Edits to a minibinder against a DUF3310 domain-containing protein

A phenylalanine sits on a helix of the target, with an arginine beside it and a lysine one turn away, bringing an aromatic surface and positive charge together. The target is a DUF3310 domain-containing protein from an unclassified Caudoviricetes phage, and the binder is a 93-residue minibinder. Every structure here is modelled, and computation alone decides whether an edit helps, harms or preserves binding.

Target sequence: MSEFKFEIGDVVRVRADHGYRAGARMTISDRGIQPNGTIWYTDGDEVPGKGQPGVWEHALTLIERAPIGDPDDSKPEATDITPAYYAFPGGIRVHQISGHLTSFGGQALQYIARSTRLDGQNKGDTAENLRKAIRFLTLEIQRIEAEDE

Starting binder: HKRPVDKKEFNELLEEAKDMLKDQIEDYGFEEKVEKMANEIGDEVLDEMGEKLFNKLVSEGAELTSAQLKVKVFEMLPEALAIVLEKLKEKLQ

The two are predicted to dock like this:
């Protein structure tokens, strides 16, 4: 099952109360997933390819599904701009877990996953990343304890 | 040991949040010029959001522990990132 709610060629509308392109009609031409699991879409008026910002999935509603039964086989695969340090064997991506966690929990996981890789292809210094992960774990504990007060 | 929100402590936490936002922006892989622009926008967005949060907490007479204050400041990060990306796209038009 695709991780994307919308497919290339789908026509969507931006929420009227969204701060960017409110009410706009978009025909999706590209999409991607951020390390925190957030999914974005563009309509081809942008210059994507280096993390160009798009419209977030939660701001979009479907107007018209792309034609059924004969999608253009020459269309490129959905763009996966997941940095290599968040990608693992078997097509596993960190956001497949972190997108289902709390904000602080998901961020902690990202720092662990990118810095303790068995293949050694880490992002940044391992100890510094683990300190960042500990920071977010500490914040999550503090958030939980504040709710209990 | 809850206490009224201290402006100096708040501003120190805000600077930590700015550093974390820059780290999150780095994951997007923007060209250096664009990343610099995004970081400048991020500082401005967090300053603005931080001012609103601080004024709200003071006006409510909030008394918070250091841990509670830190949580409230760092909880701004997801929205701040979203705003940065929206403003960046406007500037690149």

Helix 1 of the binder lies against the target's Y111, R114, K132 and that phenylalanine, F136, while helix 3 meets the target's F104, L139 and Q142. Edits are always in the binder, and each trial is compared with the best design so far, called the parent sequence.

1. Binding after E26Y and A82W is predicted to be weaker. In helix 1, E26 forms a salt bridge with target K123, which tyrosine cannot keep. In helix 3, the small A82 only grazes target W56, and tryptophan may need more room. The variant has no reliable modelled placement, so both explanations are inferences.

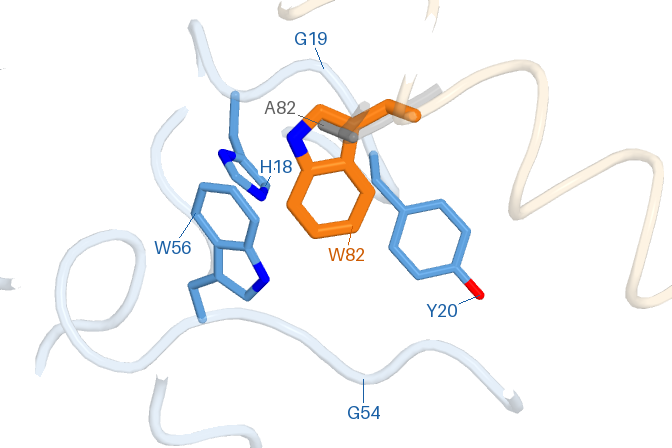
The A82W edit near target Y20, G54 and W56, with the old side chain gray, the new one orange and target residues blue. These views use one predicted model apiece and draw its polar contacts as dashes; a bond that most other predictions lack is treated as absent in the text.

2. Q24S with L85V, compared with the parent sequence, is predicted to reduce affinity. Q24 in helix 1 hydrogen-bonds to target Q107, and L85 in helix 3 rests on target W56. Both replacements are shorter and may fall short of these partners, but the modelled complex is too uncertain to tell.

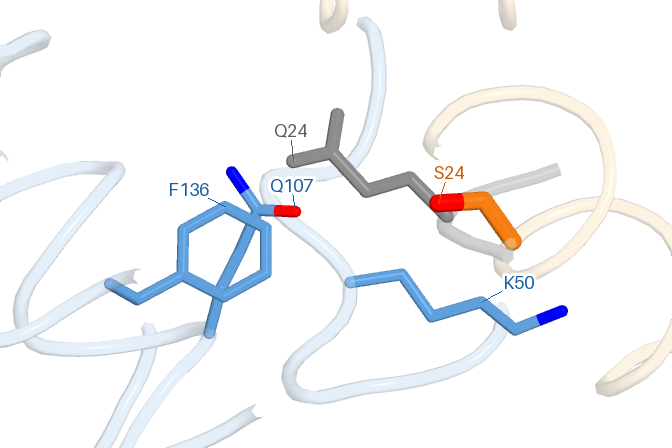
The Q24S edit with target K50, Q107 and F136.

3. With A67V and L88V, both in helix 3, the binder is predicted to bind less avidly. A67 lies against target Q142, while L88 has no lasting contact with the target. Branched valine suits a helix less well than either residue, a possible cause, though there is no trustworthy pose to inspect.

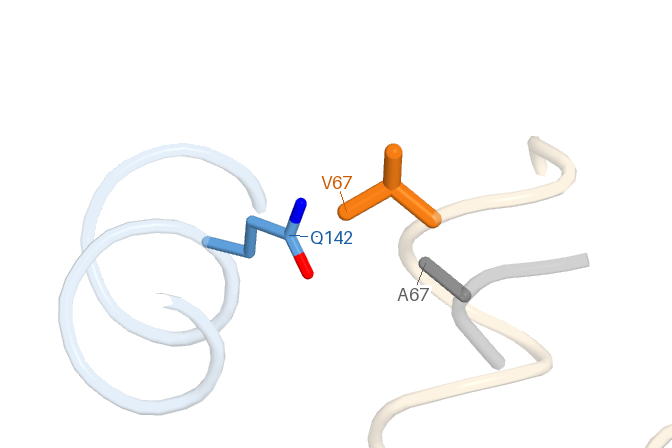
The A67V edit beside target Q142.

4. Incorporating D23V and D27N is expected to reduce affinity. In helix 1, D23 pairs with target R114 and K132 and hydrogen-bonds to Y111. D27 also pairs with target R114 and hydrogen-bonds to its Y85 and Y86. The variant cannot be placed with confidence, plausibly because it removes two negative charges from opposite a basic patch.

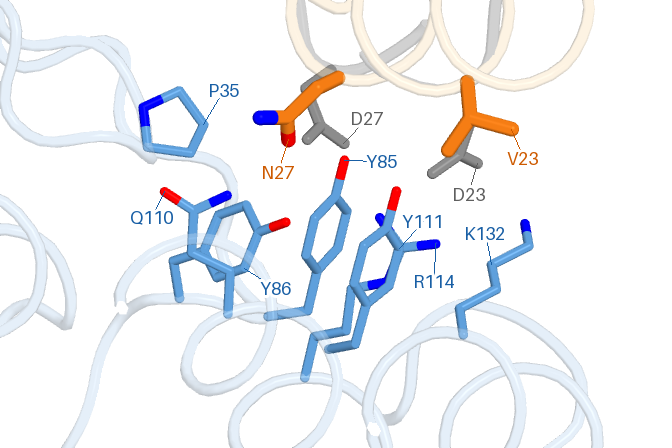
D23V and D27N laid onto the earlier pose, with target Y85, Y86, Y111, R114 and K132.

5. Against the parent sequence, A67Q is predicted to make a poorer binder. Alanine fits against target Q142, whereas the glutamine variant yields no dependable pose. This edit comes alone, and it suggests that a small side chain suits the position.

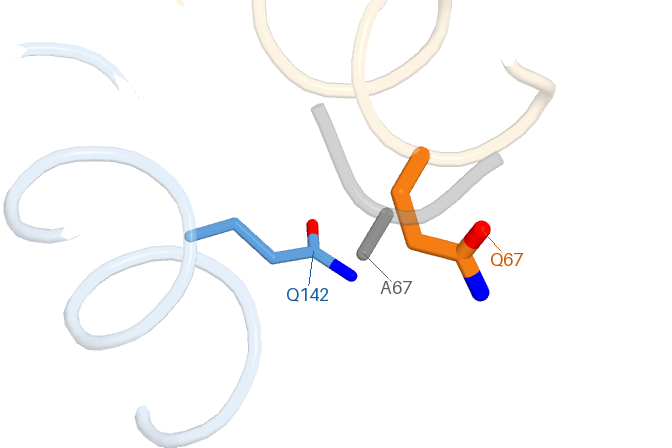
The A67Q edit beside target Q142.

6. Binding after M20F and K70S is predicted to be much stronger. In helix 1, F20 keeps methionine's contacts with target Y111, K132 and F136 and adds R135. A flat ring suits both the aromatic neighbours and the long stems of the basic side chains. In helix 3, K70 leans on target L139, while S70 only brushes R135, L139 and Q142. The binder shifts, bringing its L77 onto target F136 and giving up contacts with target Q34 and P35. Better aromatic packing and one less positive charge near target R135 could each contribute. Both edits are carried forward.

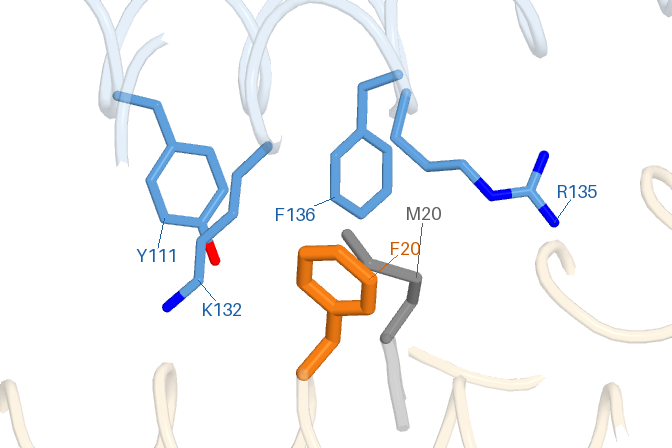
The M20F edit among target Y111, K132, R135 and F136.

7. Q68D with S70V, compared with the new parent sequence, is predicted to reduce affinity. Q68 in helix 3 hydrogen-bonds to target E149, a contact lost with aspartate, which is shorter and shares that residue's charge. V70 gains firmer contact with target L139, but the binder moves and its Q24 loses the hydrogen bond to target Q107.

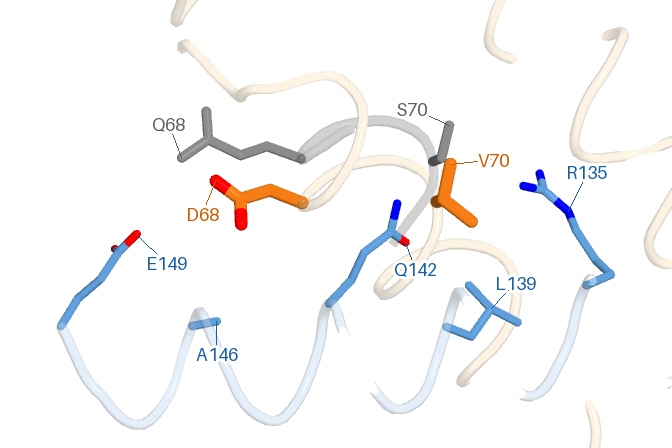
The Q68D and S70V edits with target R135, L139, Q142, A146 and E149.

8. With A67Q and P78I, the binder is expected to bind less avidly. Q67 still meets target Q142, and isoleucine turns the light touch of P78, in helix 3, on target S103 into fuller contact. The pose shifts, but these contacts do not explain the decline. A67Q, already unfavourable alone in trial 5, may be responsible.

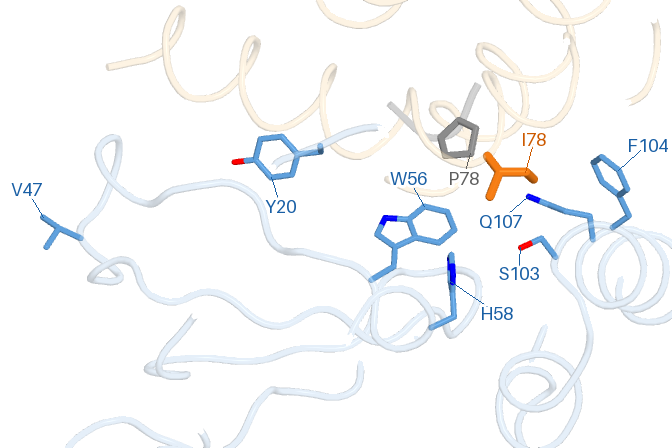
The P78I edit near target W56, S103, F104 and Q107.

9. Incorporating D23T and P78E is expected to reduce affinity. T23 still touches target Y111 but loses aspartate's hydrogen bond to it and the salt bridges to R114 and K132. E78, like proline, only skims target S103. The binder shifts, and its E26 sits less closely against target K123. The lost polar contacts at position 23 are the likelier cause, in keeping with trial 4.

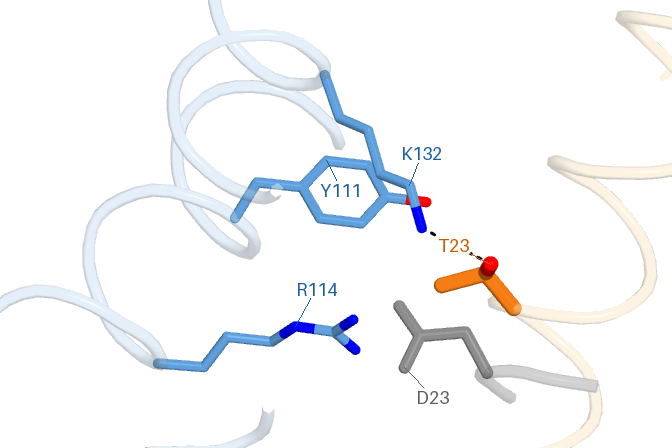
The D23T edit with target Y111, R114 and K132.

10. Against the parent sequence, E26R and K89R are predicted to make a poorer binder. R26 replaces the salt bridge to target K123 with a glancing contact between like charges. In helix 3, K89 has no stable partner in this parent, and R89 reaches target P53 as the pose moves. The charge reversal probably outweighs that gain.

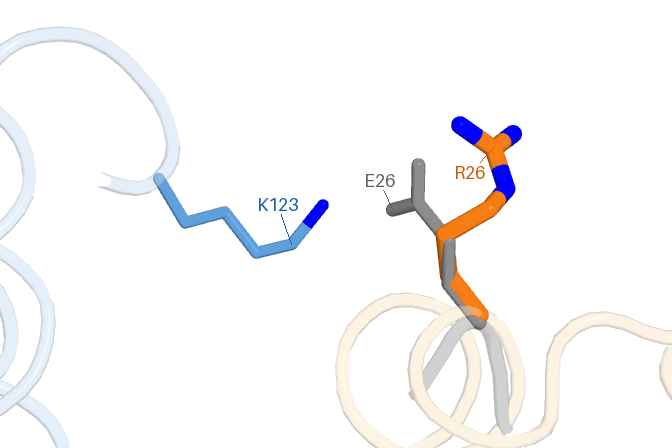
The E26R edit beside target K123, with the old binder laid onto the new pose.

11. Binding after Q24Y and E86Q is predicted to be about the same. Y24 keeps a hydrogen bond to target Q107 and lays its ring against Q107 and W56. In helix 3, E86 has no regular partner, and Q86 just reaches target V47 and P48. Binder Y28 also meets target I81. More contact does not guarantee a better design, and the parent sequence stays.

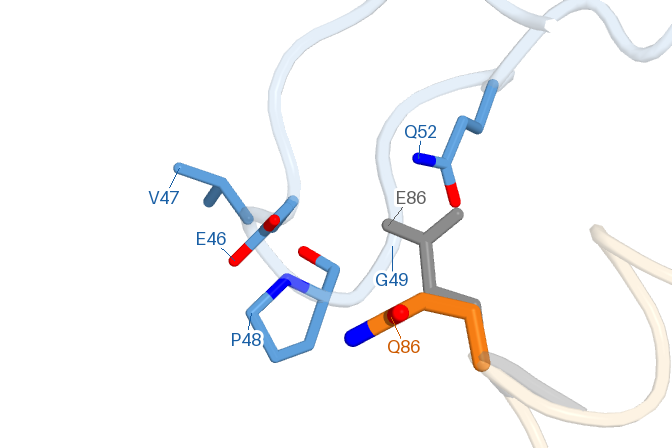
The E86Q edit near target E46, V47 and P48, with the old binder laid onto the new pose.

12. F74W, compared with the parent sequence, is predicted to reduce affinity sharply. F74 in helix 3 nestles among target F104, R135, F136 and L139, and tryptophan touches the same residues. Elsewhere, binder E26 loosens against target K123. The contacts hardly account for so large a drop, but the pocket may fit a phenyl ring too closely to welcome a larger one.

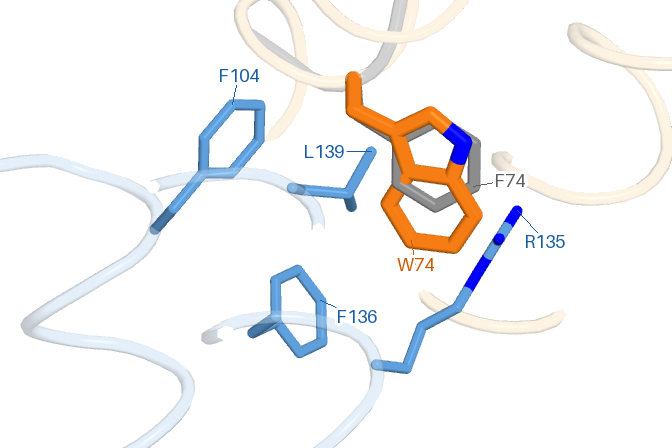
The F74W edit among target F104, R135, F136 and L139, with the old binder laid onto the new pose.

13. With Q24N, the binder is predicted to bind more avidly. Asparagine keeps the hydrogen bond to target Q107 with a side chain one carbon shorter. The binder shifts, its D23 loses the salt bridge to target R114, and its E26 sits less snugly against target K123. No added contact explains the gain, though a less flexible amide may hold the same bond more cheaply. Q24N is carried forward.

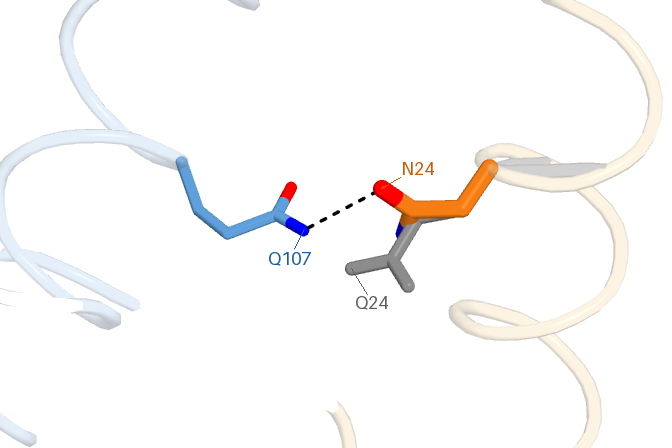
The Q24N edit beside target Q107, with the old binder laid onto the new pose.

14. Incorporating D27Q and Q68L is expected to reduce affinity greatly. Q27 gives up aspartate's salt bridge to target R114 and hydrogen bonds to Y85 and Y86, bonding instead to Q110 and the backbone of H95. Position 68 remains marginal, with leucine just touching target A146. In the shifted pose, binder D23 regains target R114 and binder E26 bonds to target Y85, but binder F20 and V71 lose target R135 and Q142, respectively. The new bonds seem a poor exchange for the D27 network.

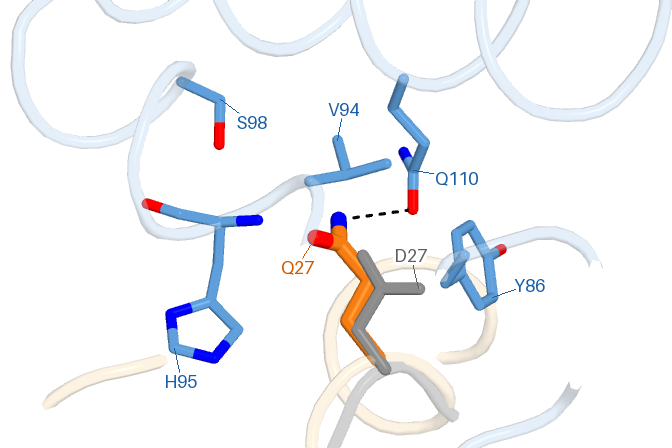
The D27Q edit with target Y86, H95 and Q110, with the old binder laid onto the new pose.

15. Against the parent sequence, E16W and K89F are predicted to make a poorer binder. E16 in helix 1 forms a salt bridge with target R135, which tryptophan can only lean against. K89 now touches target Y20 and hydrogen-bonds to the backbone of G54. F89 loses that bond, keeps Y20 and, along with binder L85, gains target P53. Nonpolar contact apparently does not repay the lost polar interactions.

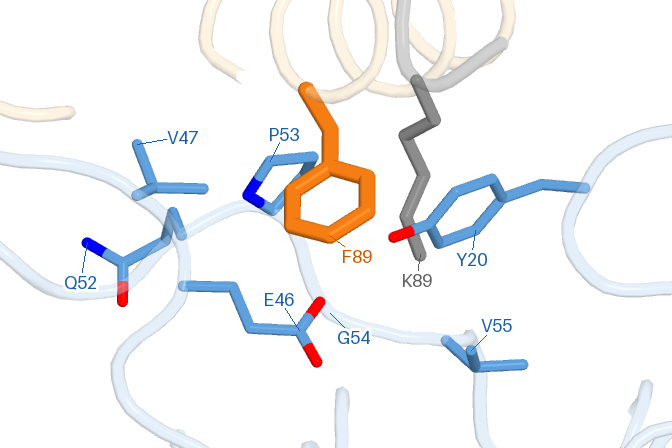
The K89F edit near target Y20, P53 and G54.

16. Binding after A17L and L64V is predicted to be stronger. Neither position 17, in helix 1, nor position 64, in a loop, contacts the target consistently before or after. Binder L77, however, gains contact with target Q107. The edits may adjust the binder's internal packing and so the way helix 3 is presented. Their shares cannot be separated, and both are carried forward.

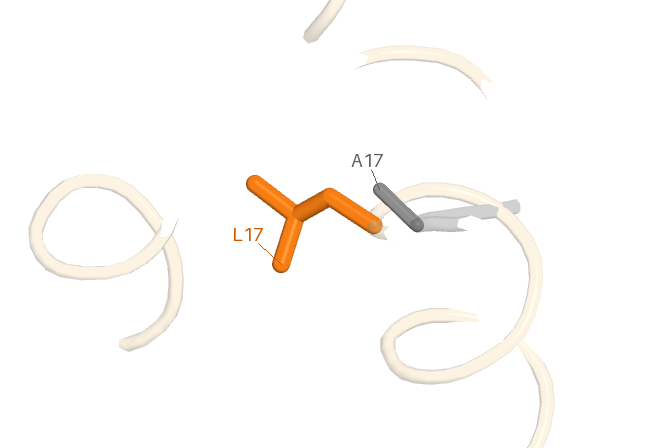
The A17L edit, with no target residue close enough to be drawn.

17. E16R with E86D, compared with the new parent sequence, is predicted to reduce affinity sharply. R16 puts a positive charge close to target R135, where glutamate makes a salt bridge. D86, unlike the glutamate it replaces, touches target Y20, as does binder E90. Repulsion at position 16 is the likely cause.

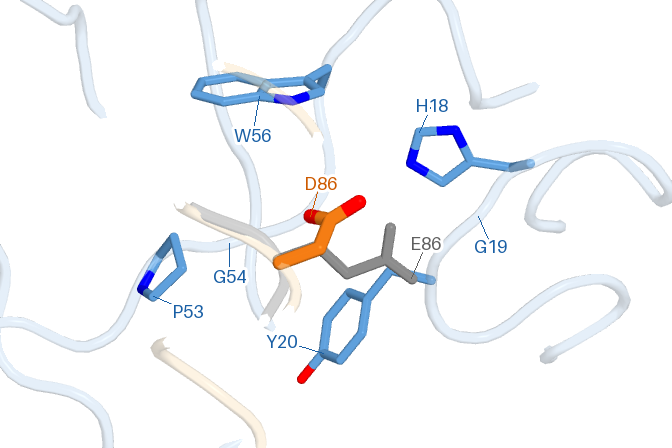
The E86D edit near target Y20, P53 and W56, with the old binder laid onto the new pose.

18. With E26Q and L77F, the binder is expected to bind less avidly. Q26 trades the salt bridge to target K123 for a hydrogen bond. In helix 3, F77 keeps leucine's contact with target Q107 but loses F136, and nearby binder F74 loses target R135. Binder D23 and E86 gain contacts with target R114 and Y20, respectively. Either the missing charge or the disturbed nonpolar cluster could explain the decline.

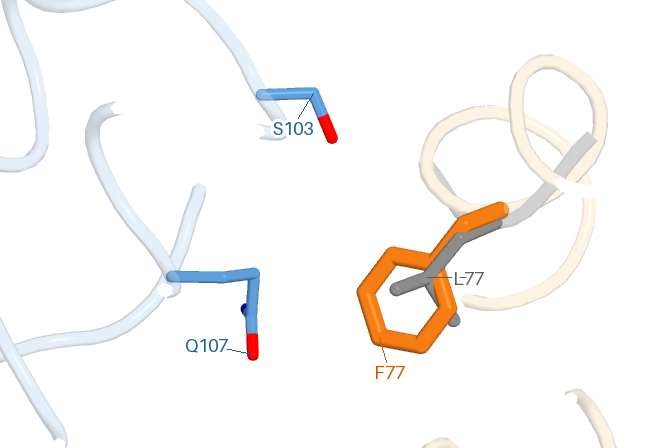
The L77F edit with target S103 and Q107, with the old binder laid onto the new pose.

The best design comes from trial 16 and carries A17L, M20F, Q24N, L64V and K70S. It is predicted to bind far better than the starting binder, and its interface is modelled with confidence.

Final binder: HKRPVDKKEFNELLEELKDFLKDNIEDYGFEEKVEKMANEIGDEVLDEMGEKLFNKLVSEGAEVTSAQLSVKVFEMLPEALAIVLEKLKEKLQ

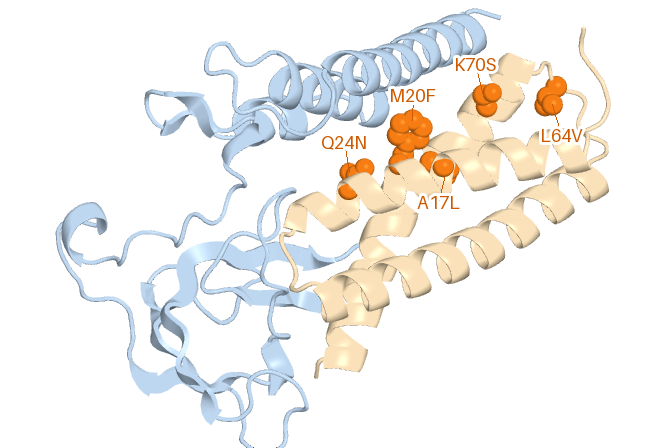
The final complex, with the target pale blue, the binder pale orange and the side chains that differ from the start as orange spheres.

The predictions favor a nonpolar centre in which binder F20, F74 and L77 gather around target F136, with F20 also covering target Y111 and F74 meeting target F104 and L139. Around it, they favor acidic side chains facing the target's basic ones: E16 opposite R135, D23 opposite K132, E26 opposite K123, and D27 opposite R114, Y85 and Y86. Every trial that removes one of these charges fares worse, although each also includes a second edit.

They also favor a short amide at binder position 24 for target Q107, and alanine at 67 against target Q142. Serine at 70 is favored together with F20, and L17 with V64 as a pair away from the interface. On this evidence, avoid tryptophan at 74, glutamine at 67, positive charges facing target R135 or K123, and trading salt bridges for extra contact at the edge of the site.